# Side-chain preferences of a minibinder against a phosphopantetheine attachment site protein

A serine in an Asp-Ser-Leu motif is the most distinctive residue of the site examined here. The target is a phosphopantetheine attachment site family protein from Mycobacteriales, possibly a single domain of it, and in this family such a serine typically carries the cofactor.

Target sequence: MDLTAVEDIILGFLAEDDGCPIDELRQELLAGGRDLPVDSLLAVEVLVRVQNATGVKLPANPDTALALRSVRGFAMAVFSRLRGTEFGSQPA

The binder is a 66-residue minibinder that faces the target with two helices.

Starting sequence: SVYSMISLKAIAELKQWIINLREYLKPLRKAAEGGDKELLRQIKFIENVIEGFKTVVRKAENAHRN

Structure prediction before any mutation:
């Protein structure tokens, strides 16, 4: 799974909430560089859903919280954890 | 509502997020006492995220209790 695939997962969840086509969100949030709102519901919902879909558990730290500001930053954080999982890393 | 769909386990994980972020804020707040404006901005942003998590936890717990 590459970075683009992770970005598509995040966009897919956002498209479900907005009810708009994912291609329109991709243009706005990736090509246009718009920030994700720091809205408690959206941030928490997307984080939980992405962790469930990917099996990744993001660390609860400032860098992760700041990464939630954008689709690209969020996807990079998830992708970084996925690479660790591909090397057989265990959460315990 | 979306809050009723958040499981009790997910609520506990959200609470752990709040605890961990507050712990990380302690050294940042101390470092920012000298007036470092970049640290102050990061602290404010993370405080806003923490408040968002707190709101979601409160509403999700209310949804489960009712």
């Amino acid at each position: 799974m590459d970075l683009t695939a992770v970005e598509d997962i995040i966009l897919g969840f956002l498209a479900e909430d907005d009810g708009c086509p994912i291609d329109e969100l991709r243009q706005e949030l990736l090509a246009g560089g718009r920030d994700l709102p720091v809205d408690s519901l959206l941030a928490v919902e997307v984080l939980v859903r992405v962790q469930n879909a990917t099996g990744v558990k993001l660390p609860a730290n400032p860098d992760t919280a700041l990464a939630l500001r954008s689709v690209r930053g969020f996807a990079m954080a998830v992708f970084s954890r996925l690479r660790g999982t591909e090397f057989g890393s265990q959460p315990a | 509502s979306v809050y009723s769909m958040i499981s009790l386990k997910a609520i506990a994980e959200l609470k752990q997020w709040i605890i961990n972020l507050r712990e990380y804020l302690k050294p940042l707040r101390k470092a920012a006492e000298g007036g470092d404006k970049e640290l102050l901005r990061q602290i404010k942003f993370i405080e806003n995220v923490i408040e968002g998590f707190k709101t979601v936890v409160r509403k999700a717990e209310n949804a489960h209790r009712n």

Each trial makes one or two substitutions in the running best, initially the starting design, and is compared with it. All structures and outcomes are computed predictions rather than measurements.

(1) Leu21→Arg/Phe45→Leu alters both binder helices. Leu21, in the first, rests on target Ala65, while Phe45, in the second, lies against target Val38, Leu66 and Arg69. The pair amounts to a downgrade in predicted binding and is not kept. No reliable bound arrangement emerges, so new contacts cannot be assigned. A charge placed against a nonpolar surface or the loss of the broad aromatic ring could be responsible.

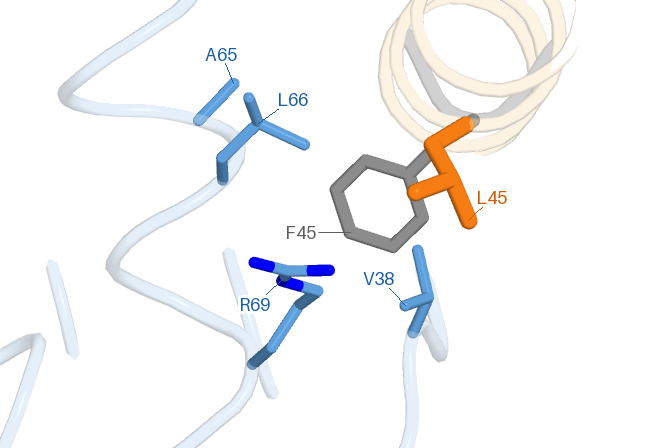
Phe45→Leu overlaid on the earlier design's pose, with the old side chain gray, the new one orange, and target Val38, Ala65, Leu66 and Arg69 blue. Each close-up shows one of several predicted models, with close polar atoms joined by dashes; the text goes by what most predictions agree on, which may be fewer bonds.

(2) Leu14→Ile/Asn20→Trp changes the first helix, where Leu14 grazes target Val48 and Asn20 sits against target Ala60. The prediction is weakened binding relative to the running best, which stands. The variant cannot be placed on the target with confidence. Tryptophan may be too large beside the target loop, or β-branched isoleucine may suit the helix poorly.

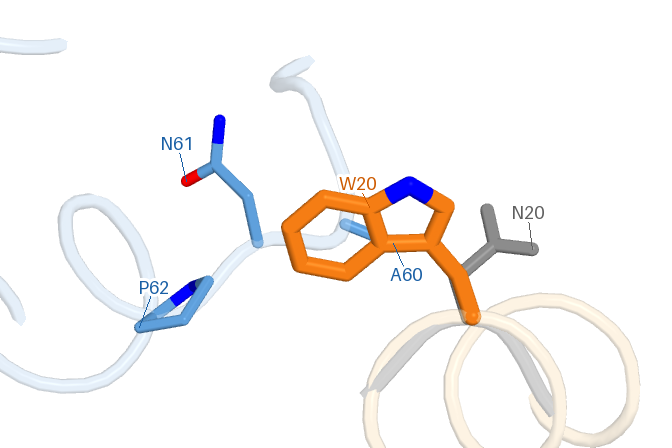
Asn20→Trp overlaid on the earlier design's pose, beside target Ala60, Asn61 and Pro62.

(3) Tyr24→Phe removes the hydroxyl from a first-helix ring that leans on target Pro62. In the modelled complex this is an essentially affinity-neutral change, and it is not carried forward. Phe24 still meets target Pro62 and also reaches Asn61, suggesting that the hydroxyl contributes little.

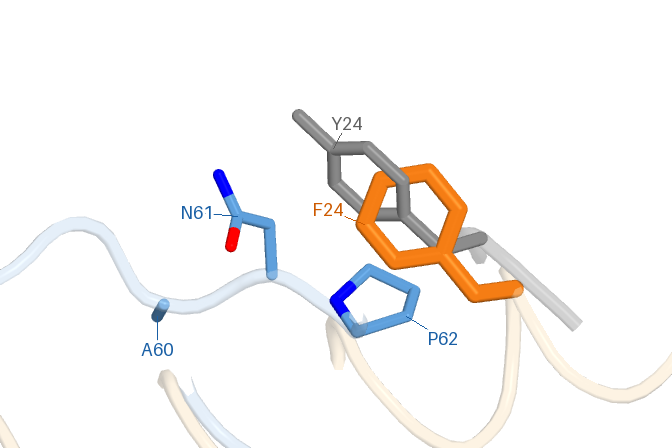
Tyr24→Phe with target Ala60, Asn61 and Pro62.

(4) Phe45→Arg/Gly52→Leu replaces two second-helix residues: the ring that covers target Val38, Leu66 and Arg69, and a glycine in marginal contact with target Ser40. The variant shows poorer predicted binding and is set aside. Its position on the target is uncertain. The new arginine might be repelled by target Arg69, and leucine might crowd the serine, but the two effects cannot be separated.

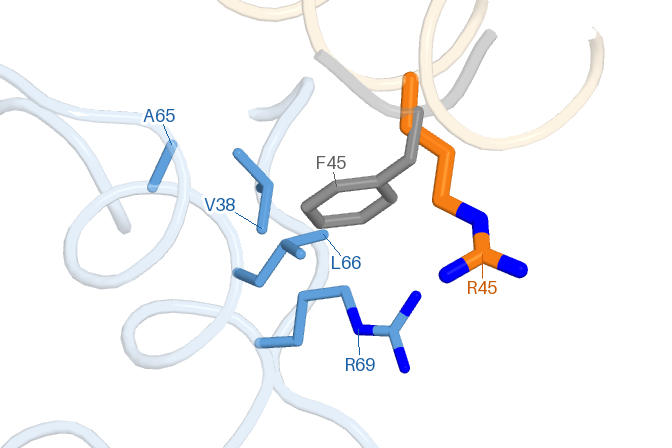
Phe45→Arg with target Val38, Ala65, Leu66 and Arg69.

(5) Val49→Leu lengthens a second-helix side chain that only brushes target Val38 and Ala65. It greatly improves predicted binding, and the variant becomes the running best. Leu49 settles against target Ala65, and the backbone of binder Asn48 gains a hydrogen bond to target Ser40. The longer side chain probably fills a nonpolar gap that valine leaves open, and leucine's greater helix propensity may also help.

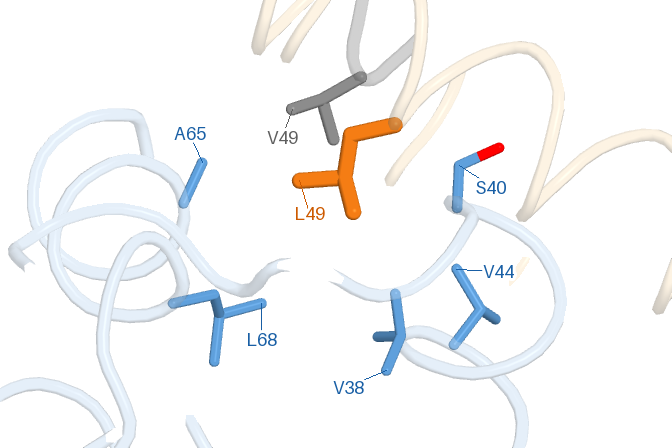
Val49→Leu with target Val38, Ser40, Val44, Ala65 and Leu68.

(6) Glu51→Phe/Phe53→Leu again concerns the second helix, where Glu51 has no persistent target contact and Phe53 presses on target Val44 and Leu47. The pair is a computed downgrade to binding and is dropped. Phe51 scarcely reaches target Ser40, while Leu53 keeps target Val44 but loses Leu47. A ring at the periphery seems not to compensate for reduced coverage of this hydrophobic patch.

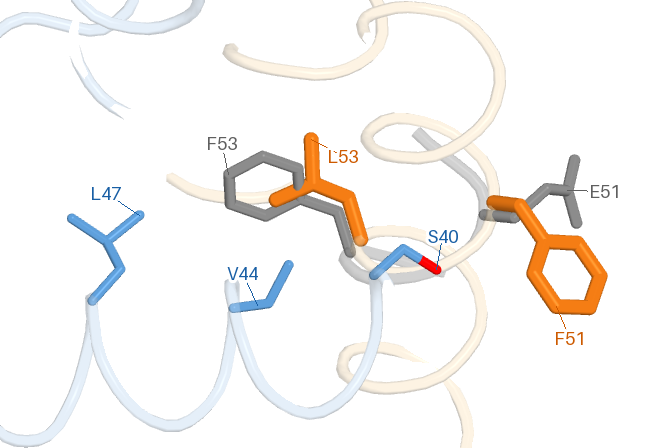
Glu51→Phe/Phe53→Leu with target Ser40, Val44 and Leu47.

(7) Gly52→Ala/Thr55→Glu modifies successive turns of the second helix. Gly52 now lightly touches target Ser40, Leu41 and Val44, and Thr55 rests on target Leu41. Predicted binding is about unchanged relative to the running best, which is retained. Ala52 fits against target Ser40 and Val44, and Glu55 preserves the contact with Leu41, but binder Asn48 loses its hydrogen bond. Added packing may roughly offset that loss.

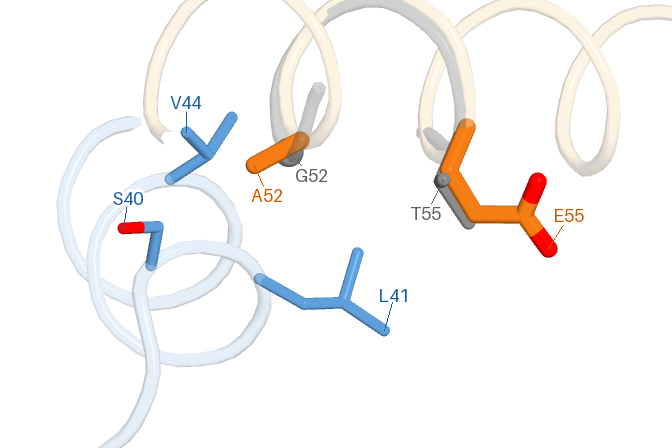
Gly52→Ala/Thr55→Glu with target Ser40, Leu41 and Val44.

(8) Leu14→Phe/Gln42→Trp puts an aromatic residue in each helix, where Leu14 now lies against target Val48 and Gln42 against target Leu66. In the modelled complex this is a strongly affinity-reducing change, and it is rejected. Phe14 retains target Val48, and Trp42 spreads over target Ala65, Leu66 and Arg69. However, binder Tyr3, Trp17 and Leu21 lose their packing against target Glu45, Leu47 and Ala65, respectively. The extra bulk plausibly props the binder away from the surface, gaining local contact at the expense of the wider fit.

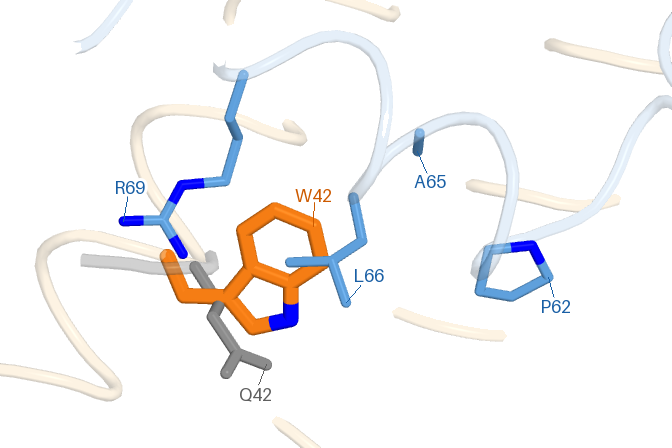
Gln42→Trp with target Pro62, Ala65, Leu66 and Arg69.

(9) Trp17→Leu/Ile46→Ser shrinks two hydrophobic residues. Trp17, in the first helix, nestles among target Leu47, Pro59, Ala60, Thr64 and Ala65, while Ile46, in the second, meets target Leu66. The variant shows far poorer predicted binding and is discarded. No dependable model of the complex results. Leucine probably cannot span the surface that the indole covers, and serine gives up nonpolar contact, so either may contribute.

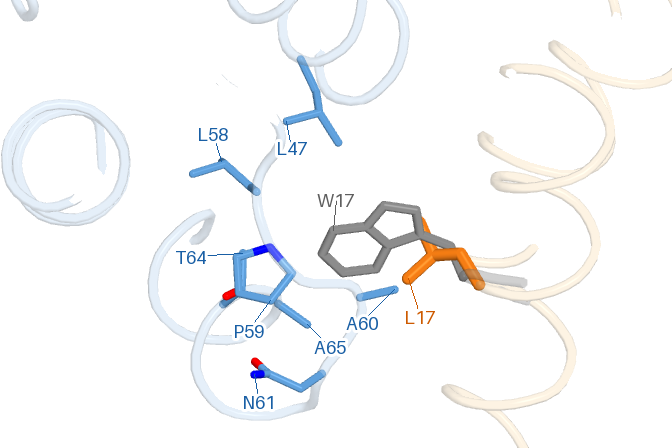
Trp17→Leu overlaid on the earlier design's pose, among target Leu47, Pro59, Ala60, Thr64 and Ala65.

(10) Gly52→Phe places a ring where the second helix skims target Ser40, Leu41 and Val44. It greatly weakens predicted binding, and glycine stays. Although the bound arrangement is unresolved, the effect belongs to this substitution alone. The binder helix likely passes too close to the target here to admit a large side chain.

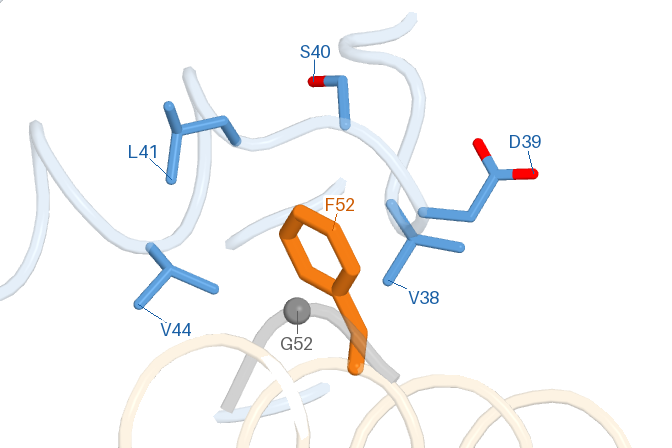
Gly52→Phe with target Val38, Asp39, Ser40, Leu41 and Val44.

(11) Glu38→Ile/Gly52→Gln replaces a second-helix glutamate that forms a salt bridge with target Arg69, together with the glycine beside target Ser40. The pair represents a downgrade in expected binding and is not adopted. Ile38 makes no lasting target contact. Gln52 hydrogen-bonds to the target backbone at Val38, Leu41, Ala43 and Val44 and lies against target Leu42 and Val44. Binder Phe45 gains contact with target Val38, while binder Asn48 loses its hydrogen bond. The added contacts do not explain the result, though burying a polar amide in a tight space may cost more than it returns.

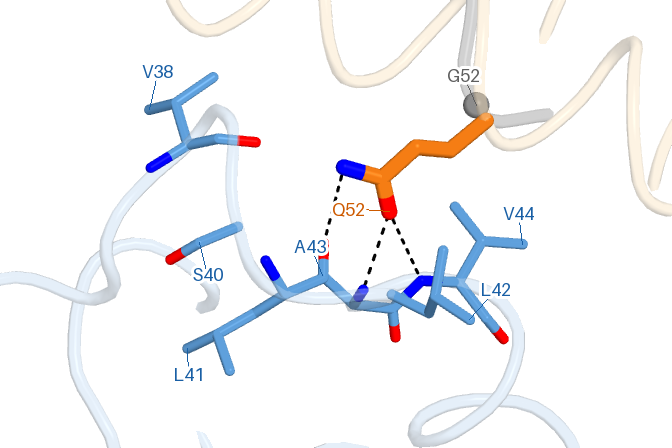
Gly52→Gln with target Val38, Ser40, Leu41, Leu42, Ala43 and Val44.

(12) Gln42→Ala/Asn48→Asp changes the second helix where Gln42 touches target Leu66 and the Asn48 backbone bonds to target Ser40. Computed binding is roughly level with the running best, so neither substitution is kept. Ala42 hardly reaches target Leu66, and Asp48 retains the hydrogen bond, as is reasonable for a main-chain interaction. The salt bridge from binder Glu38 to target Arg69 disappears, which suggests that it is dispensable and points to Gln52 as the likelier liability in the previous trial.

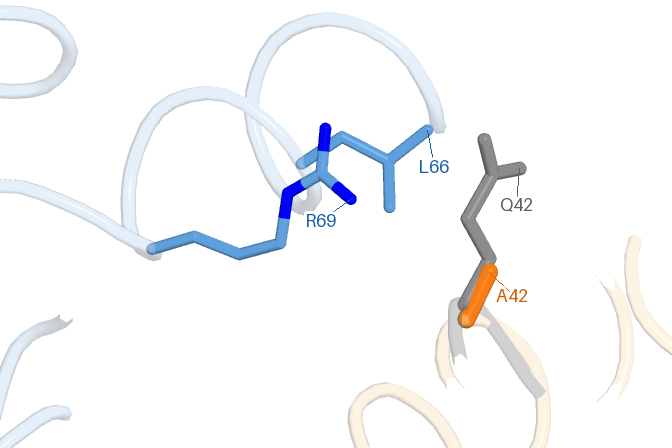
Gln42→Ala with target Leu66 and Arg69.

(13) Trp17→Val/Phe53→Leu removes two binder rings that share target Leu47. Trp17 also covers target Pro59, Ala60, Thr64 and Ala65, and Phe53 covers target Val44. For the complex, this is predicted to be a strongly affinity-reducing change, and both rings stay. The variant finds no well-defined placement. Every trial that shrinks either ring fares worse, consistent with an aromatic core to the interface, although neither position is varied alone.

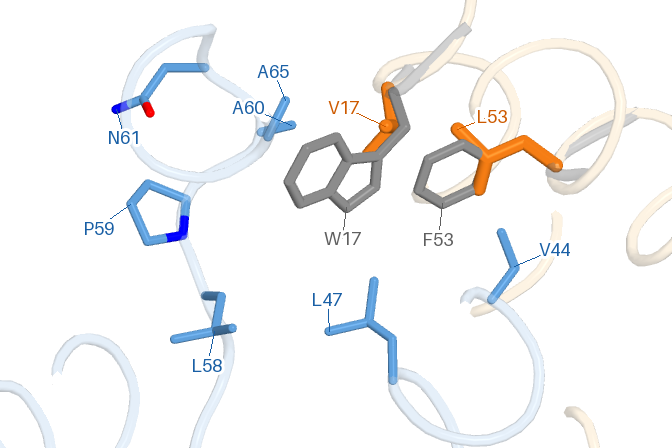
Trp17→Val/Phe53→Leu overlaid on the earlier design's pose, near target Val44, Leu47, Pro59, Ala60 and Ala65.

(14) Ala10→Glu/Lys59→Arg involves a first-helix alanine with no stable target contact and a second-helix lysine that just reaches target Leu41. The variant shows better predicted binding and becomes the running best. Glu10 forms a hydrogen bond with target Asn52, while Arg59 makes only glancing contact with target Leu41 and Glu45. The new bond is the more evident explanation, but arginine near an acidic residue may also contribute.

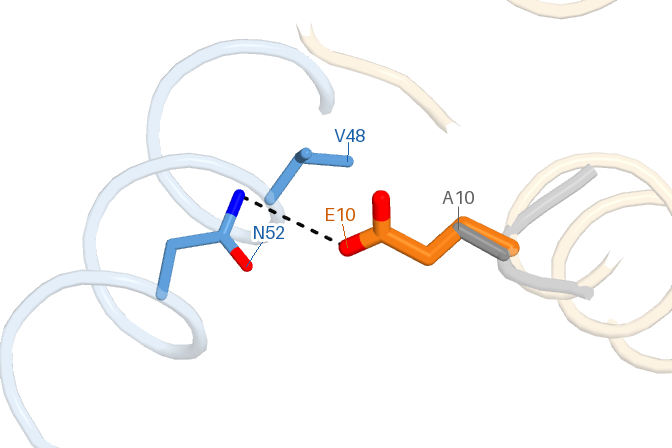
Ala10→Glu with target Val48 and Asn52.

(15) Ile46→Leu/Gly52→Leu introduces two leucines into the second helix, where Ile46 contacts target Leu66 and Gly52 grazes target Ser40, Leu41 and Val44. The pair greatly weakens modelled binding and is not retained. Leu46 still meets target Leu66, whereas Leu52 pushes against target Val38, Asp39, Ser40 and Leu41. Binder Phe45 gains target Val38, and binder Asn48 again loses its hydrogen bond. Because that loss is tolerated in the Ala52 variant, crowding is the more plausible cause, though a cost from Leu46 is not excluded.

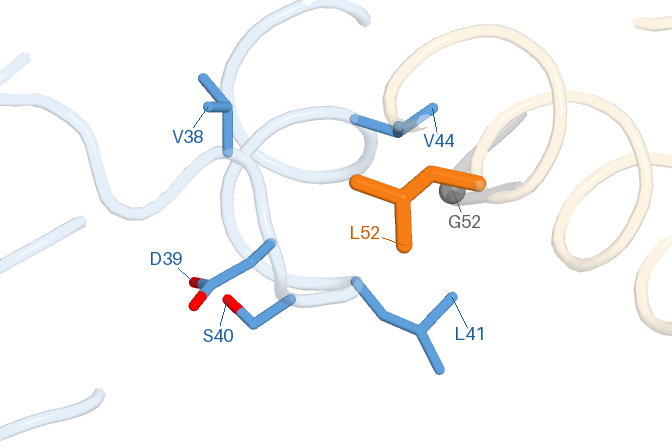
Gly52→Leu with target Val38, Asp39, Ser40, Leu41 and Val44.

(16) Val2→Phe/Tyr24→Ala enlarges a residue in the binder's N-terminal loop that brushes target Arg49, and trims the first-helix ring resting on target Pro62. The pair is an upgrade to predicted binding and is carried forward. Phe2 lies across target Glu45, Val48 and Arg49, Ala24 keeps target Pro62, and binder Leu49 gains contact with target Val44. The new ring probably exploits the valine and the aliphatic stems of its charged neighbours, while the smaller Ala24 may let the helices settle. Neither can be credited alone.

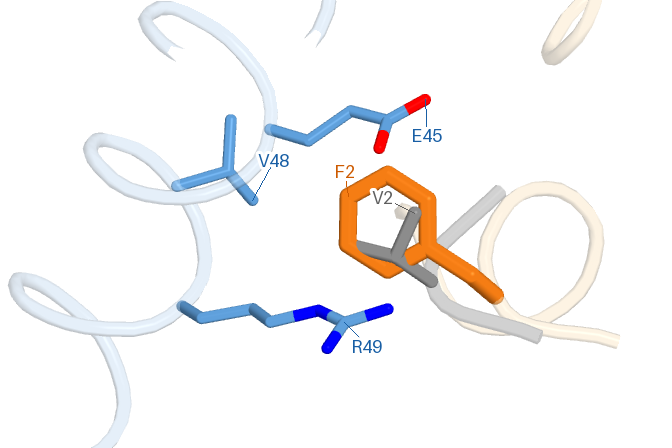
Val2→Phe with target Glu45, Val48 and Arg49.

The best design overall carries Val2→Phe/Ala10→Glu/Tyr24→Ala/Val49→Leu/Lys59→Arg. Its predicted binding is far better than that of the starting design, and its interface is modelled with confidence.

Final sequence: SFYSMISLKEIAELKQWIINLREALKPLRKAAEGGDKELLRQIKFIENLIEGFKTVVRRAENAHRN

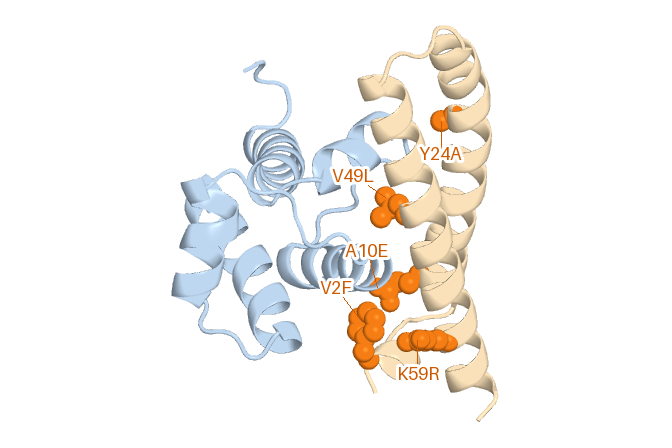
The whole final complex, with the target pale blue, the binder pale orange, and side chains that differ from the start as orange spheres.

Against this target, the predictions favor a hydrophobic centre built from both binder helices. Trp17 lies between target Leu47 and the stretch from Pro59 to Ala65, Phe53 covers target Val44 and Leu47, and Leu49 bridges target Val44 and Ala65. Leucine in place of valine at position 49 is the one gain traced to a single substitution. Binder Leu21, Phe45 and Ile46 extend this nonpolar surface over target Ala65 and Leu66.

At the rim, the favored design has an aromatic residue at binder position 2 against target Val48, and a hydrogen-bonding glutamate at position 10 facing target Asn52. Binder Tyr3 and Asn20 hydrogen-bond to target Glu45 and the Ala60 backbone, respectively, and binder Glu13 forms a salt bridge with target Lys57. Alanine appears sufficient at binder positions 24 and 42.

The predictions also favor glycine, or at most alanine, at binder position 52, opposite target Ser40. They disfavor variants that shrink the central rings or put arginine at binder position 21 or 45, as well as those with tryptophan at 20 or 42, although this evidence comes from paired substitutions. Added bulk is expected to help where it fills a gap and leaves the rest of the interface seated.